# Substitutions in a minibinder against signal peptidase I

The binder covers a surface of Paenibacillus cremeus signal peptidase I where a helix, carrying both leucines and charged side chains, lies beside largely hydrophobic strands and a histidine-bearing loop.

Target sequence: MQINPIALKRLLSDRGYIHVPSHGISMAPLIRSGDICRFVPIEKLSDLRVGDIILFISNSGDLVGHRYIGTTTREGNVLYVCKGDFNRDSDPPIQADQIIGRMISIRGSKIEIHMSSFWMKIWGSMIVNIPVLSILIQYSIRVKRKLRAMMIHDNEISQ

Starting minibinder, 63 residues: SDEEALEFLKLPLEELYFEVQELKRRIENGEDTEEVRGKYERFKEYYQIFKKAIEKLEEKMKQ

The predicted pose of the binder on its target:
């Protein structure tokens, strides 16, 4: 990964926000590929709440926006644990200096959704506290894709 | 991946470009304070850092 985390944190702190596009499906169904996500600085890590979506540099050097689900301790060090909403398993734990910022809004093609809203807080709580929910989401998406494929095939035959 | 990193950086870089131009305009129009000039120089630095990162990614992807 080629992104300088120190420069990115300085920009975010100095400017007050950044807008970045989401990629992939790891935060589906809430955040879809191409949605524009707005991140702000985290002034103190003690302000971070379980269920917040944070921007961080992964251990492999990738820039990732996933949901913060809690902490763990290894060899006396506090590490932060995140999870993509669509993913079954949590991410490898990260250190405090890998955390860049916190998401406050998502802008899709037509609407902007704020993370402070009642329904977004409920969704975050469900993802954090019901790990099997991500499996159910994956299953629902697979069924929907299969049904679409079957309907396309039937239409081709009937023409 | 390199393609994802490139796409991630393009929007912040574009926004930085316009902010740097706005700060330059404010200085030229008489708002030449230490605060505004300091921010102008810092944002130019951020812009150059991320522009170089994008250029490196673009060169790597051509090979």
């Amino acid at each position: 990964m080629q992104i300088n985390p120190i420069a990115l944190k300085r920009l975010l702190s100095d400017r007050g926000y950044i807008h970045v596009p989401s990629h992939g499906i790891s935060m589906a169904p809430l955040i879809r590929s191409g949605d524009i996500c707005r991140f702000v600085p985290i002034e103190k890590l003690s302000d971070l709440r379980v269920g917040d979506i944070i921007l961080f540099i992964s251990n492999s050097g990738d820039l990732v926006g996933h949901r913060y689900i809690g902490t763990t301790t290894r060899e006396g060090n506090v590490l932060y644990v995140c999870k993509g909403d669509f993913n079954r398993d949590s991410d490898p734990p990260i250190q405090a200096d890998q955390i860049i910022g916190r998401m406050i809004s998502i802008r899709g093609s037509k609407i902007e959704i704020h993370m402070s809203s009642f329904w977004m807080k409920i969704w975050g709580s469900m993802i954090v506290n019901i790990p099997v929910l991500s499996i159910l989401i994956q299953y629902s998406i697979r069924v929907k894709r299969k049904l679409r494929a079957m309907m396309i095939h039937d239409n081709e035959i009937s023409q | 991946s390199d393609e994802e990193a490139l796409e991630f950086l393009k929007l912040p870089l574009e926004e930085l470009y316009f902010e740097v131009q706005e700060l330059k305009r404010r200085i030229e129009n008489g708002e030449d304070t230490e605060e505004v000039r300091g921010k102008y120089e810092r944002f130019k630095e951020y812009y150059q850092i991320f522009k170089k990162a994008i250029e490196k990614l673009e060169e790597k992807m051509k090979q």

All structures and effects on binding described here are computed, not measured. Each step modifies the best design so far and is compared with it. Residues belong to the binder unless marked as the target's.

## Step 1: Glu7Ile/Phe8Met/Tyr46Leu

Problem: What happens when nonaromatic, hydrophobic side chains replace an acid and two rings?

Solution: The variant ranks far lower, and cannot be reliably placed on the target. Originally, Glu7 rests on target His23, Phe8 on target Val20 and Leu63, and Tyr46 hydrogen-bonds to target Asp14. Leucine cannot make that bond, which may contribute.

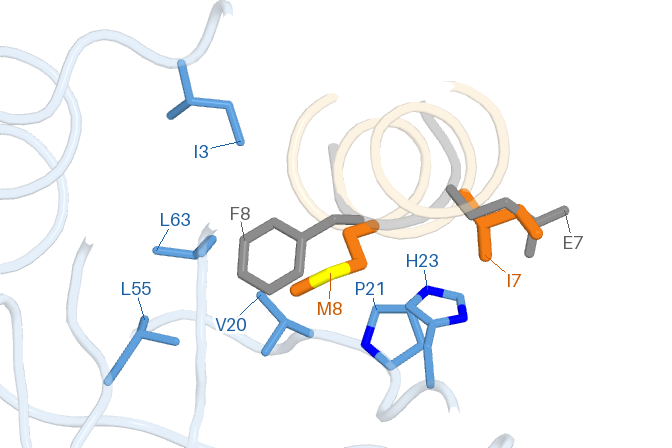
Phe8Met/Glu7Ile laid onto the earlier pose near target Val20, His23 and Leu63, with old side chains gray, new ones orange and target residues blue. Throughout, dashed lines are the polar contacts of just the one model drawn; some don't hold up in repeat predictions, and the text doesn't count them.

## Step 2: Glu4Arg/Glu7Asp/Phe50Arg

Problem: How does a new arginine in each helix, plus a shorter acid, fare?

Solution: Predicted affinity is far lower, with no dependable pose. Glu4 and Glu7 lie by target His23, while Phe50 covers target Ala7, Leu8 and Leu11, a nonpolar patch that probably suits arginine poorly.

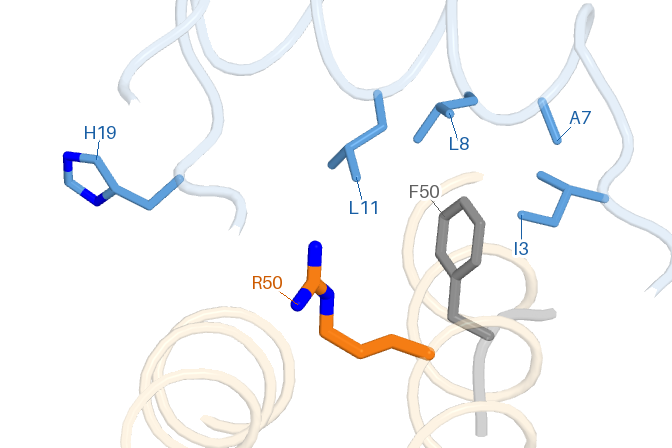
Phe50Arg beside target Ala7, Leu8 and Leu11.

## Step 3: Glu7Arg/Glu19Gln/Tyr46Phe

Problem: What follows from reversing one charge, neutralizing another and removing a hydroxyl?

Solution: A large predicted loss follows, and the binder's position becomes uncertain. Glutamine cannot keep Glu19's salt bridge to target Arg15, nor phenylalanine Tyr46's hydrogen bond to target Asp14. Either could matter, as could arginine near target His23.

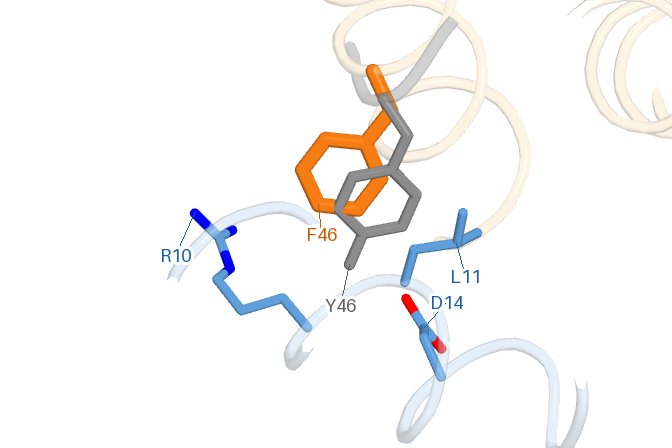
Tyr46Phe laid onto the earlier pose, with target Arg10, Leu11 and Asp14.

## Step 4: Ser1Glu/Glu7Val

Problem: How do an acidic first residue and a valine in helix 1 compare?

Solution: The design ranks lower. Position 1 loses its faint touch on target Asp62. Val7 leaves target His23 and only grazes target Pro21, so it may be a poor partner for the histidine.

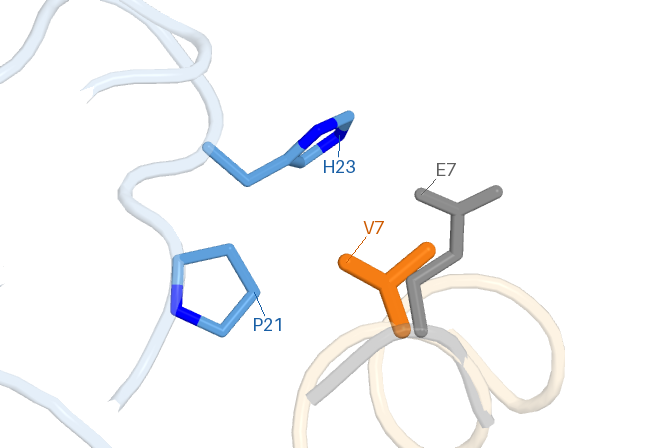
Glu7Val near target Pro21 and His23.

## Step 5: Glu19Asp/Ile49Leu

Problem: Does a conservative substitution in each helix matter?

Solution: Predicted affinity is about the same, and the pair is not kept. Asp19 gives up packing against target Arg15 but retains the salt bridge, suggesting that charge matters more than length. Leu49 sits more loosely on target Ala7 than isoleucine does.

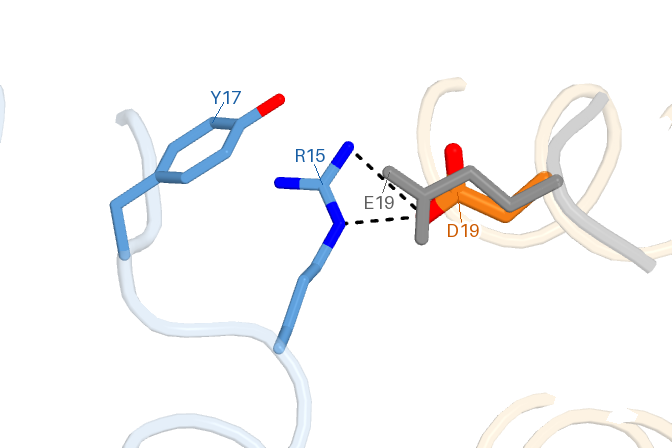
Glu19Asp with target Arg15 and Tyr17.

## Step 6: Ala5Val/Glu7Tyr/Phe43Leu

Problem: What if helix 1 gains bulk while helix 2 loses a ring?

Solution: By the model, this variant is far less likely to bind. Beforehand, Ala5 skims target Met1, Glu7 meets target His23, and Phe43 lies against target Asp14 and Arg15. Without a trustworthy new pose, the cause stays open.

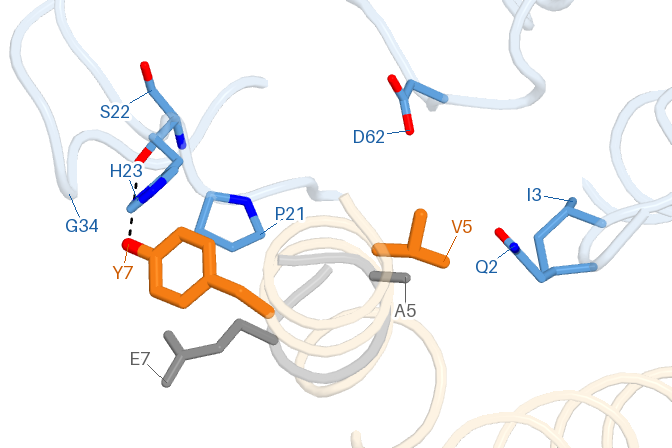
Glu7Tyr/Ala5Val near target Gln2, Ile3, Pro21 and His23.

## Step 7: Glu4Ala/Glu19Asp/Lys39Arg

Problem: What comes of shortening two helix 1 side chains and exchanging bases in helix 2?

Solution: Predicted affinity is higher, and all three substitutions carry forward. Ala4 settles against target His23, and Asp19 still pairs with target Arg15. Lys39 has no stable partner, whereas Arg39 forms a salt bridge with target Asp14 and hydrogen-bonds to its backbone. Arginine's broad guanidinium group plausibly helps, though its effect is not isolated.

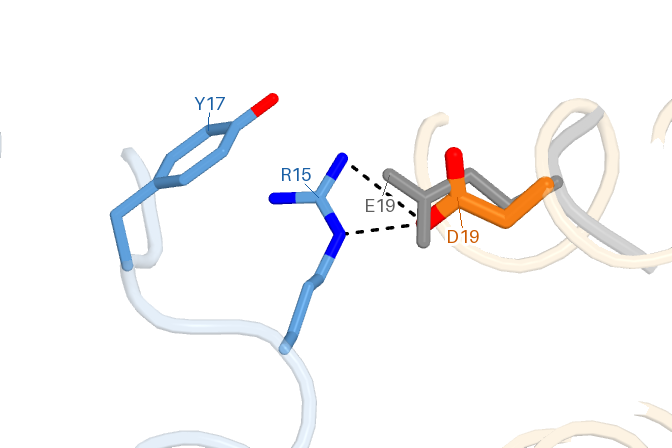
Glu19Asp beside target Arg15 and Tyr17.

## Step 8: Glu15Asn/Arg42His/Phe50Ser

Problem: How do smaller polar residues fare at these sites across both helices?

Solution: They are computed to be strongly unfavorable, leaving no clear binding mode. They remove the charges pairing Glu15 with target Arg15 and Arg42 with target Asp14, along with Phe50's cover of the target's leucines. Each loss may contribute.

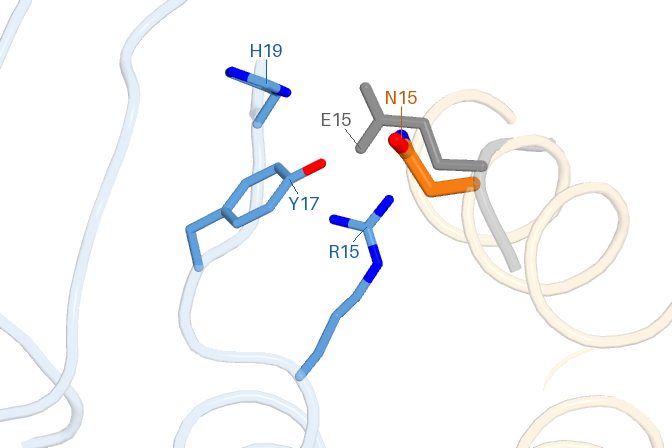
Glu15Asn laid onto the earlier pose, with target Arg15, Tyr17 and His19.

## Step 9: Leu11Ala/Phe50Tyr/Ala53Lys

Problem: What if helix 1 is trimmed while helix 2 gains a hydroxyl and a charge?

Solution: The predicted loss is large, and placement is unreliable. Alanine probably cannot match Leu11's reach to target His19 and Ile36, and Tyr50 may push a hydroxyl into the nonpolar patch. Ala53 has no lasting contact to lose.

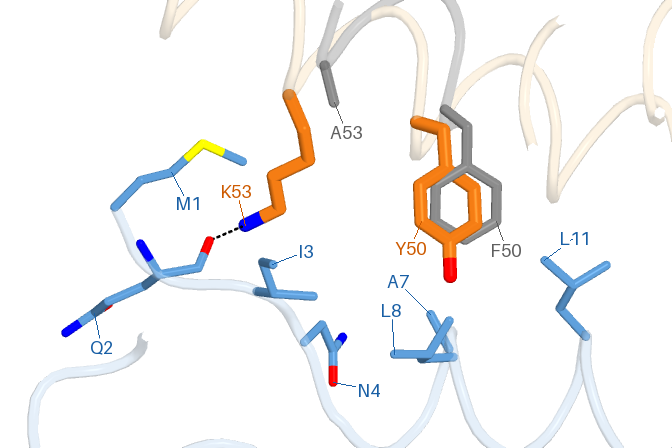
Phe50Tyr/Ala53Lys near target Ile3, Ala7, Leu8 and Leu11.

## Step 10: Glu45Asp/Lys56Asn

Problem: What does shortening two polar side chains on helix 2 do?

Solution: The rank is essentially unchanged, and the pair is not adopted. Asp45 loses Glu45's salt bridge to target Arg10, which therefore seems dispensable. Position 56 has no persistent target contact either way.

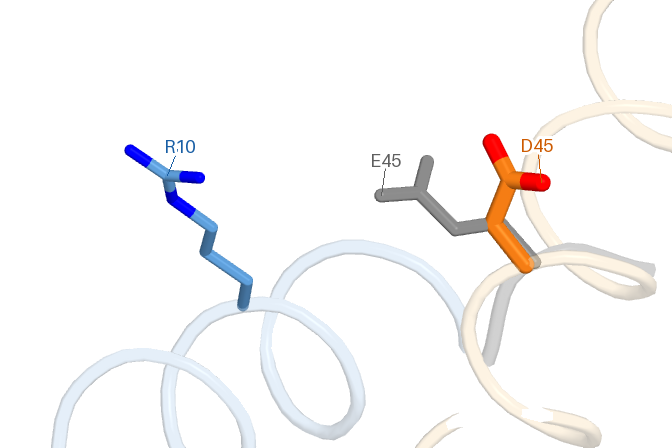
Glu45Asp with target Arg10.

## Step 11: Pro12Gln/Glu14Lys/Glu45Asp

Problem: What if Asp45 comes with a proline replacement and a charge reversal in helix 1?

Solution: The predicted gain is large, and all three are kept. Pro12 only brushes target His19 and Val20, but Gln12 hydrogen-bonds to the backbone of target His19. Glu7 also gains a hydrogen bond to target His23, although some packing on target Ile36 and Ala7 is lost. Neither Lys14 nor Asp45 steadily engages the target, so Gln12 is the likeliest contributor, an inference that no single substitution tests.

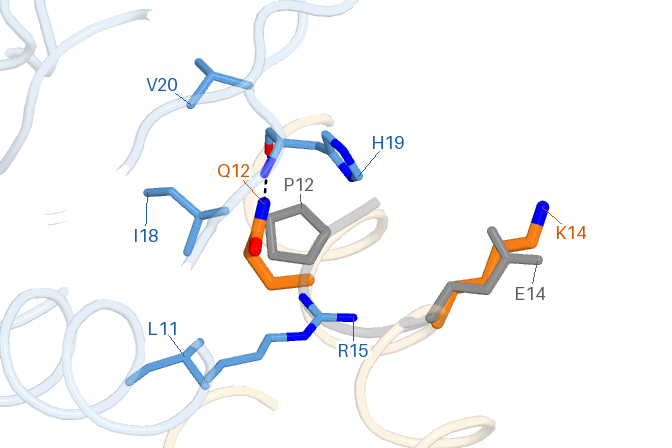
Pro12Gln/Glu14Lys near target Arg15, His19 and Val20.

## Step 12: Phe8Leu/Leu11Tyr/Arg42Asn

Problem: How does moving a ring along helix 1 and removing a helix 2 charge turn out?

Solution: The variant ranks lower. Leu8 keeps target Val20 and Leu63 but loses target Pro21, among others, and Tyr11 loses target His19. Asn42 cannot form a salt bridge with target Asp14, and Arg39's bridge also disappears, so weaker charge pairing may contribute.

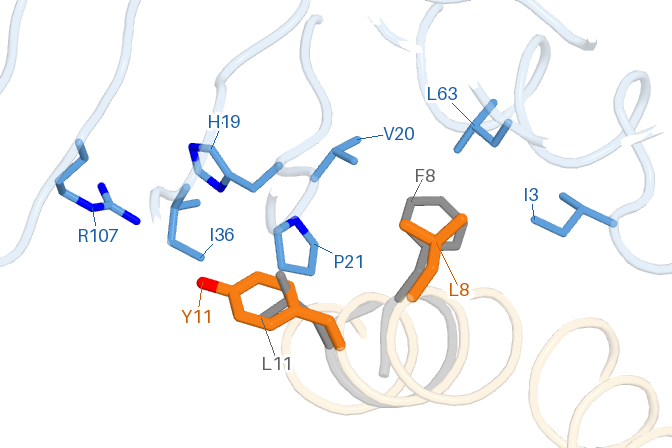
Phe8Leu/Leu11Tyr among target His19, Val20, Pro21, Ile36 and Leu63.

## Step 13: Ala5Phe/Arg42His/Ile49Met

Problem: What results from two hydrophobic exchanges alongside a histidine at position 42?

Solution: Predicted affinity is lower. Phe5 hardly reaches the target, while Met49 packs more closely on target Ile3 and Ala7. Positions 39 and 42 again lose their salt bridges to target Asp14, which may outweigh the added packing.

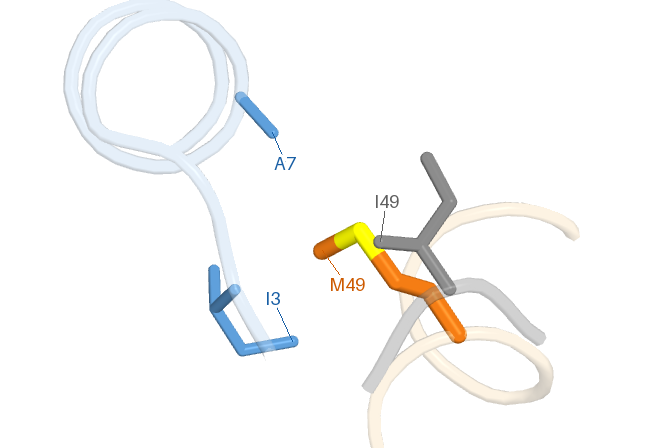
Ile49Met beside target Ile3 and Ala7.

## Step 14: Glu7Asp/Phe8Ile

Problem: What happens when two neighbors in helix 1 both shrink?

Solution: The design is more likely to bind, by the model, and both substitutions stay. Asp7 keeps the hydrogen bond to target His23 and nestles against it. Ile8 retains target Val20, Pro21 and Leu63, trading target Met1 and Leu8 for target Ile3. Ala5, Gln12 and Phe50 gain packing too, suggesting a closer overall fit.

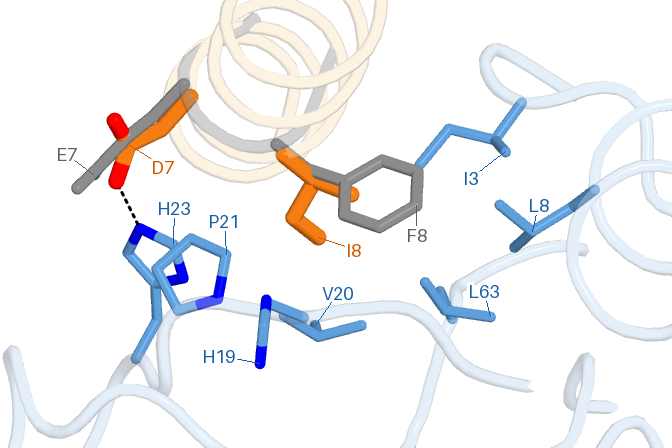
Phe8Ile/Glu7Asp with target Ile3, Val20, Pro21, His23 and Leu63.

## Step 15: Asp7Phe/Leu11Val/Arg39Tyr

Problem: How do rings in place of two charges, plus a smaller residue 11, compare?

Solution: The combination is computed to be unfavorable. Phe7 and Tyr39 still touch target His23 and Asp14, respectively, but without the earlier polar bonds. Val11 falls short of target His19 and Ile36. The rings apparently do not compensate.

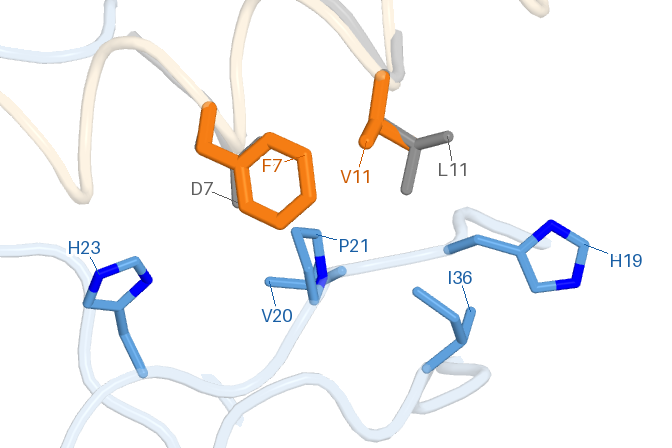
Leu11Val/Asp7Phe near target His19, Pro21, His23 and Ile36.

## Step 16: Asp7Tyr/Phe43Glu/Ile49Tyr

Problem: What do two tyrosines and a new helix 2 acid bring?

Solution: They bring a large predicted loss and no convincing pose. Glu43 replaces a ring lying against target Asp14 and may be repelled by that acid. Tyr7 replaces the hydrogen-bond partner of target His23, while Ile49 has only a glancing contact with target Ala7 to lose.

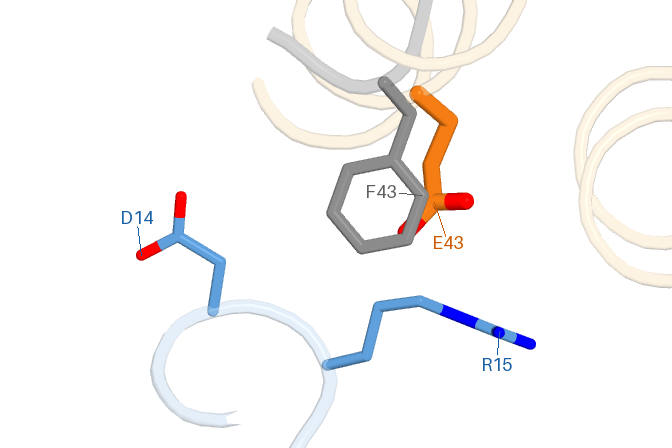
Phe43Glu beside target Asp14 and Arg15.

## Step 17: Leu16Glu/Asp19Tyr/Arg39Ala

Problem: What if an acid shifts one turn along helix 1, leaving a tyrosine behind, while position 39 shrinks?

Solution: The variant ranks far lower. Glu16 stays on target Leu11 and gains a salt bridge to target Arg15, but positions 15 and 19 lose theirs. Ala39 lets go of target Asp14. The new bridge seems a poor exchange for the old network.

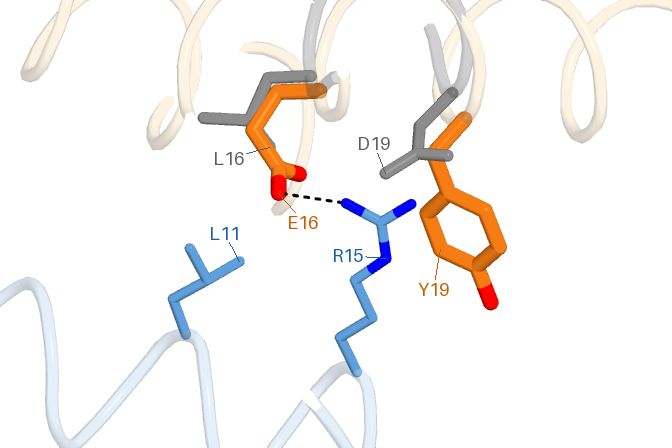
Leu16Glu/Asp19Tyr with target Leu11 and Arg15.

## Step 18: Ala4Thr/Asp7Ile/Asp19Trp

Problem: How does helix 1 fare with a threonine and two hydrophobic replacements for aspartate?

Solution: Predicted affinity is far lower. Thr4 and Ile7 still contact target His23, but Asp7's hydrogen bond is gone. Trp19 spreads over target Leu11, Arg15 and Tyr17 without a salt bridge, and Arg39 loses its bridge to target Asp14. These sites appear to favor polar pairing over bulk.

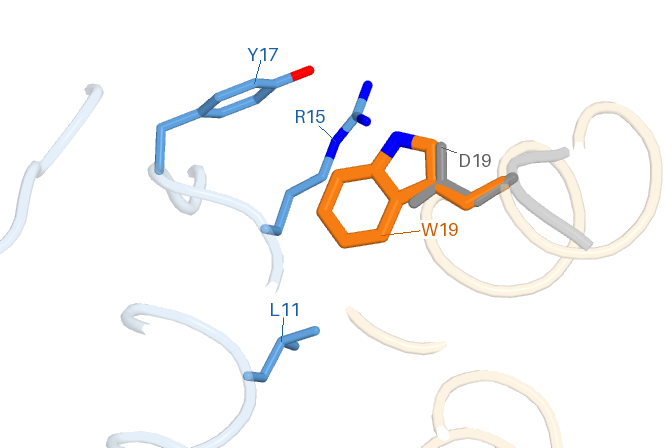
Asp19Trp against target Leu11, Arg15 and Tyr17.

## The final design and what the target wants

The best design comes from step 14 and ranks far higher than the start, with a confidently predicted interface. It carries Glu4Ala/Glu7Asp/Phe8Ile/Pro12Gln/Glu14Lys/Glu19Asp/Lys39Arg/Glu45Asp.

Final sequence: SDEAALDILKLQLKELYFDVQELKRRIENGEDTEEVRGRYERFKDYYQIFKKAIEKLEEKMKQ

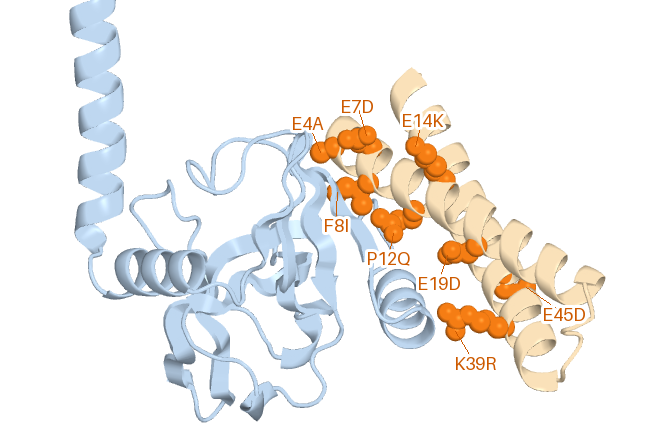
The final complex, with the target pale blue, the binder pale orange and side chains that differ from the start as orange spheres.

Because substitutions come in groups, preferences at single positions are inferences. The predictions favor complementary charges: acids at binder positions 15 and 19 for target Arg15, and arginines at 39 and 42 for target Asp14. They also favor glutamine at 12 for the backbone of target His19, and a small residue at 4 with a hydrogen-bonding acid at 7 for target His23.

For packing, they favor Ile8 and Leu11 against the target's strands, with Leu16, Phe43, Tyr46 and Phe50 along its helix. Positions 45 and 56 appear tolerant. The modelled results argue against hydrophobic residues at 7, polar ones at 50, shrinking Leu11, and giving up the salt bridges to target Asp14 and Arg15 for extra bulk.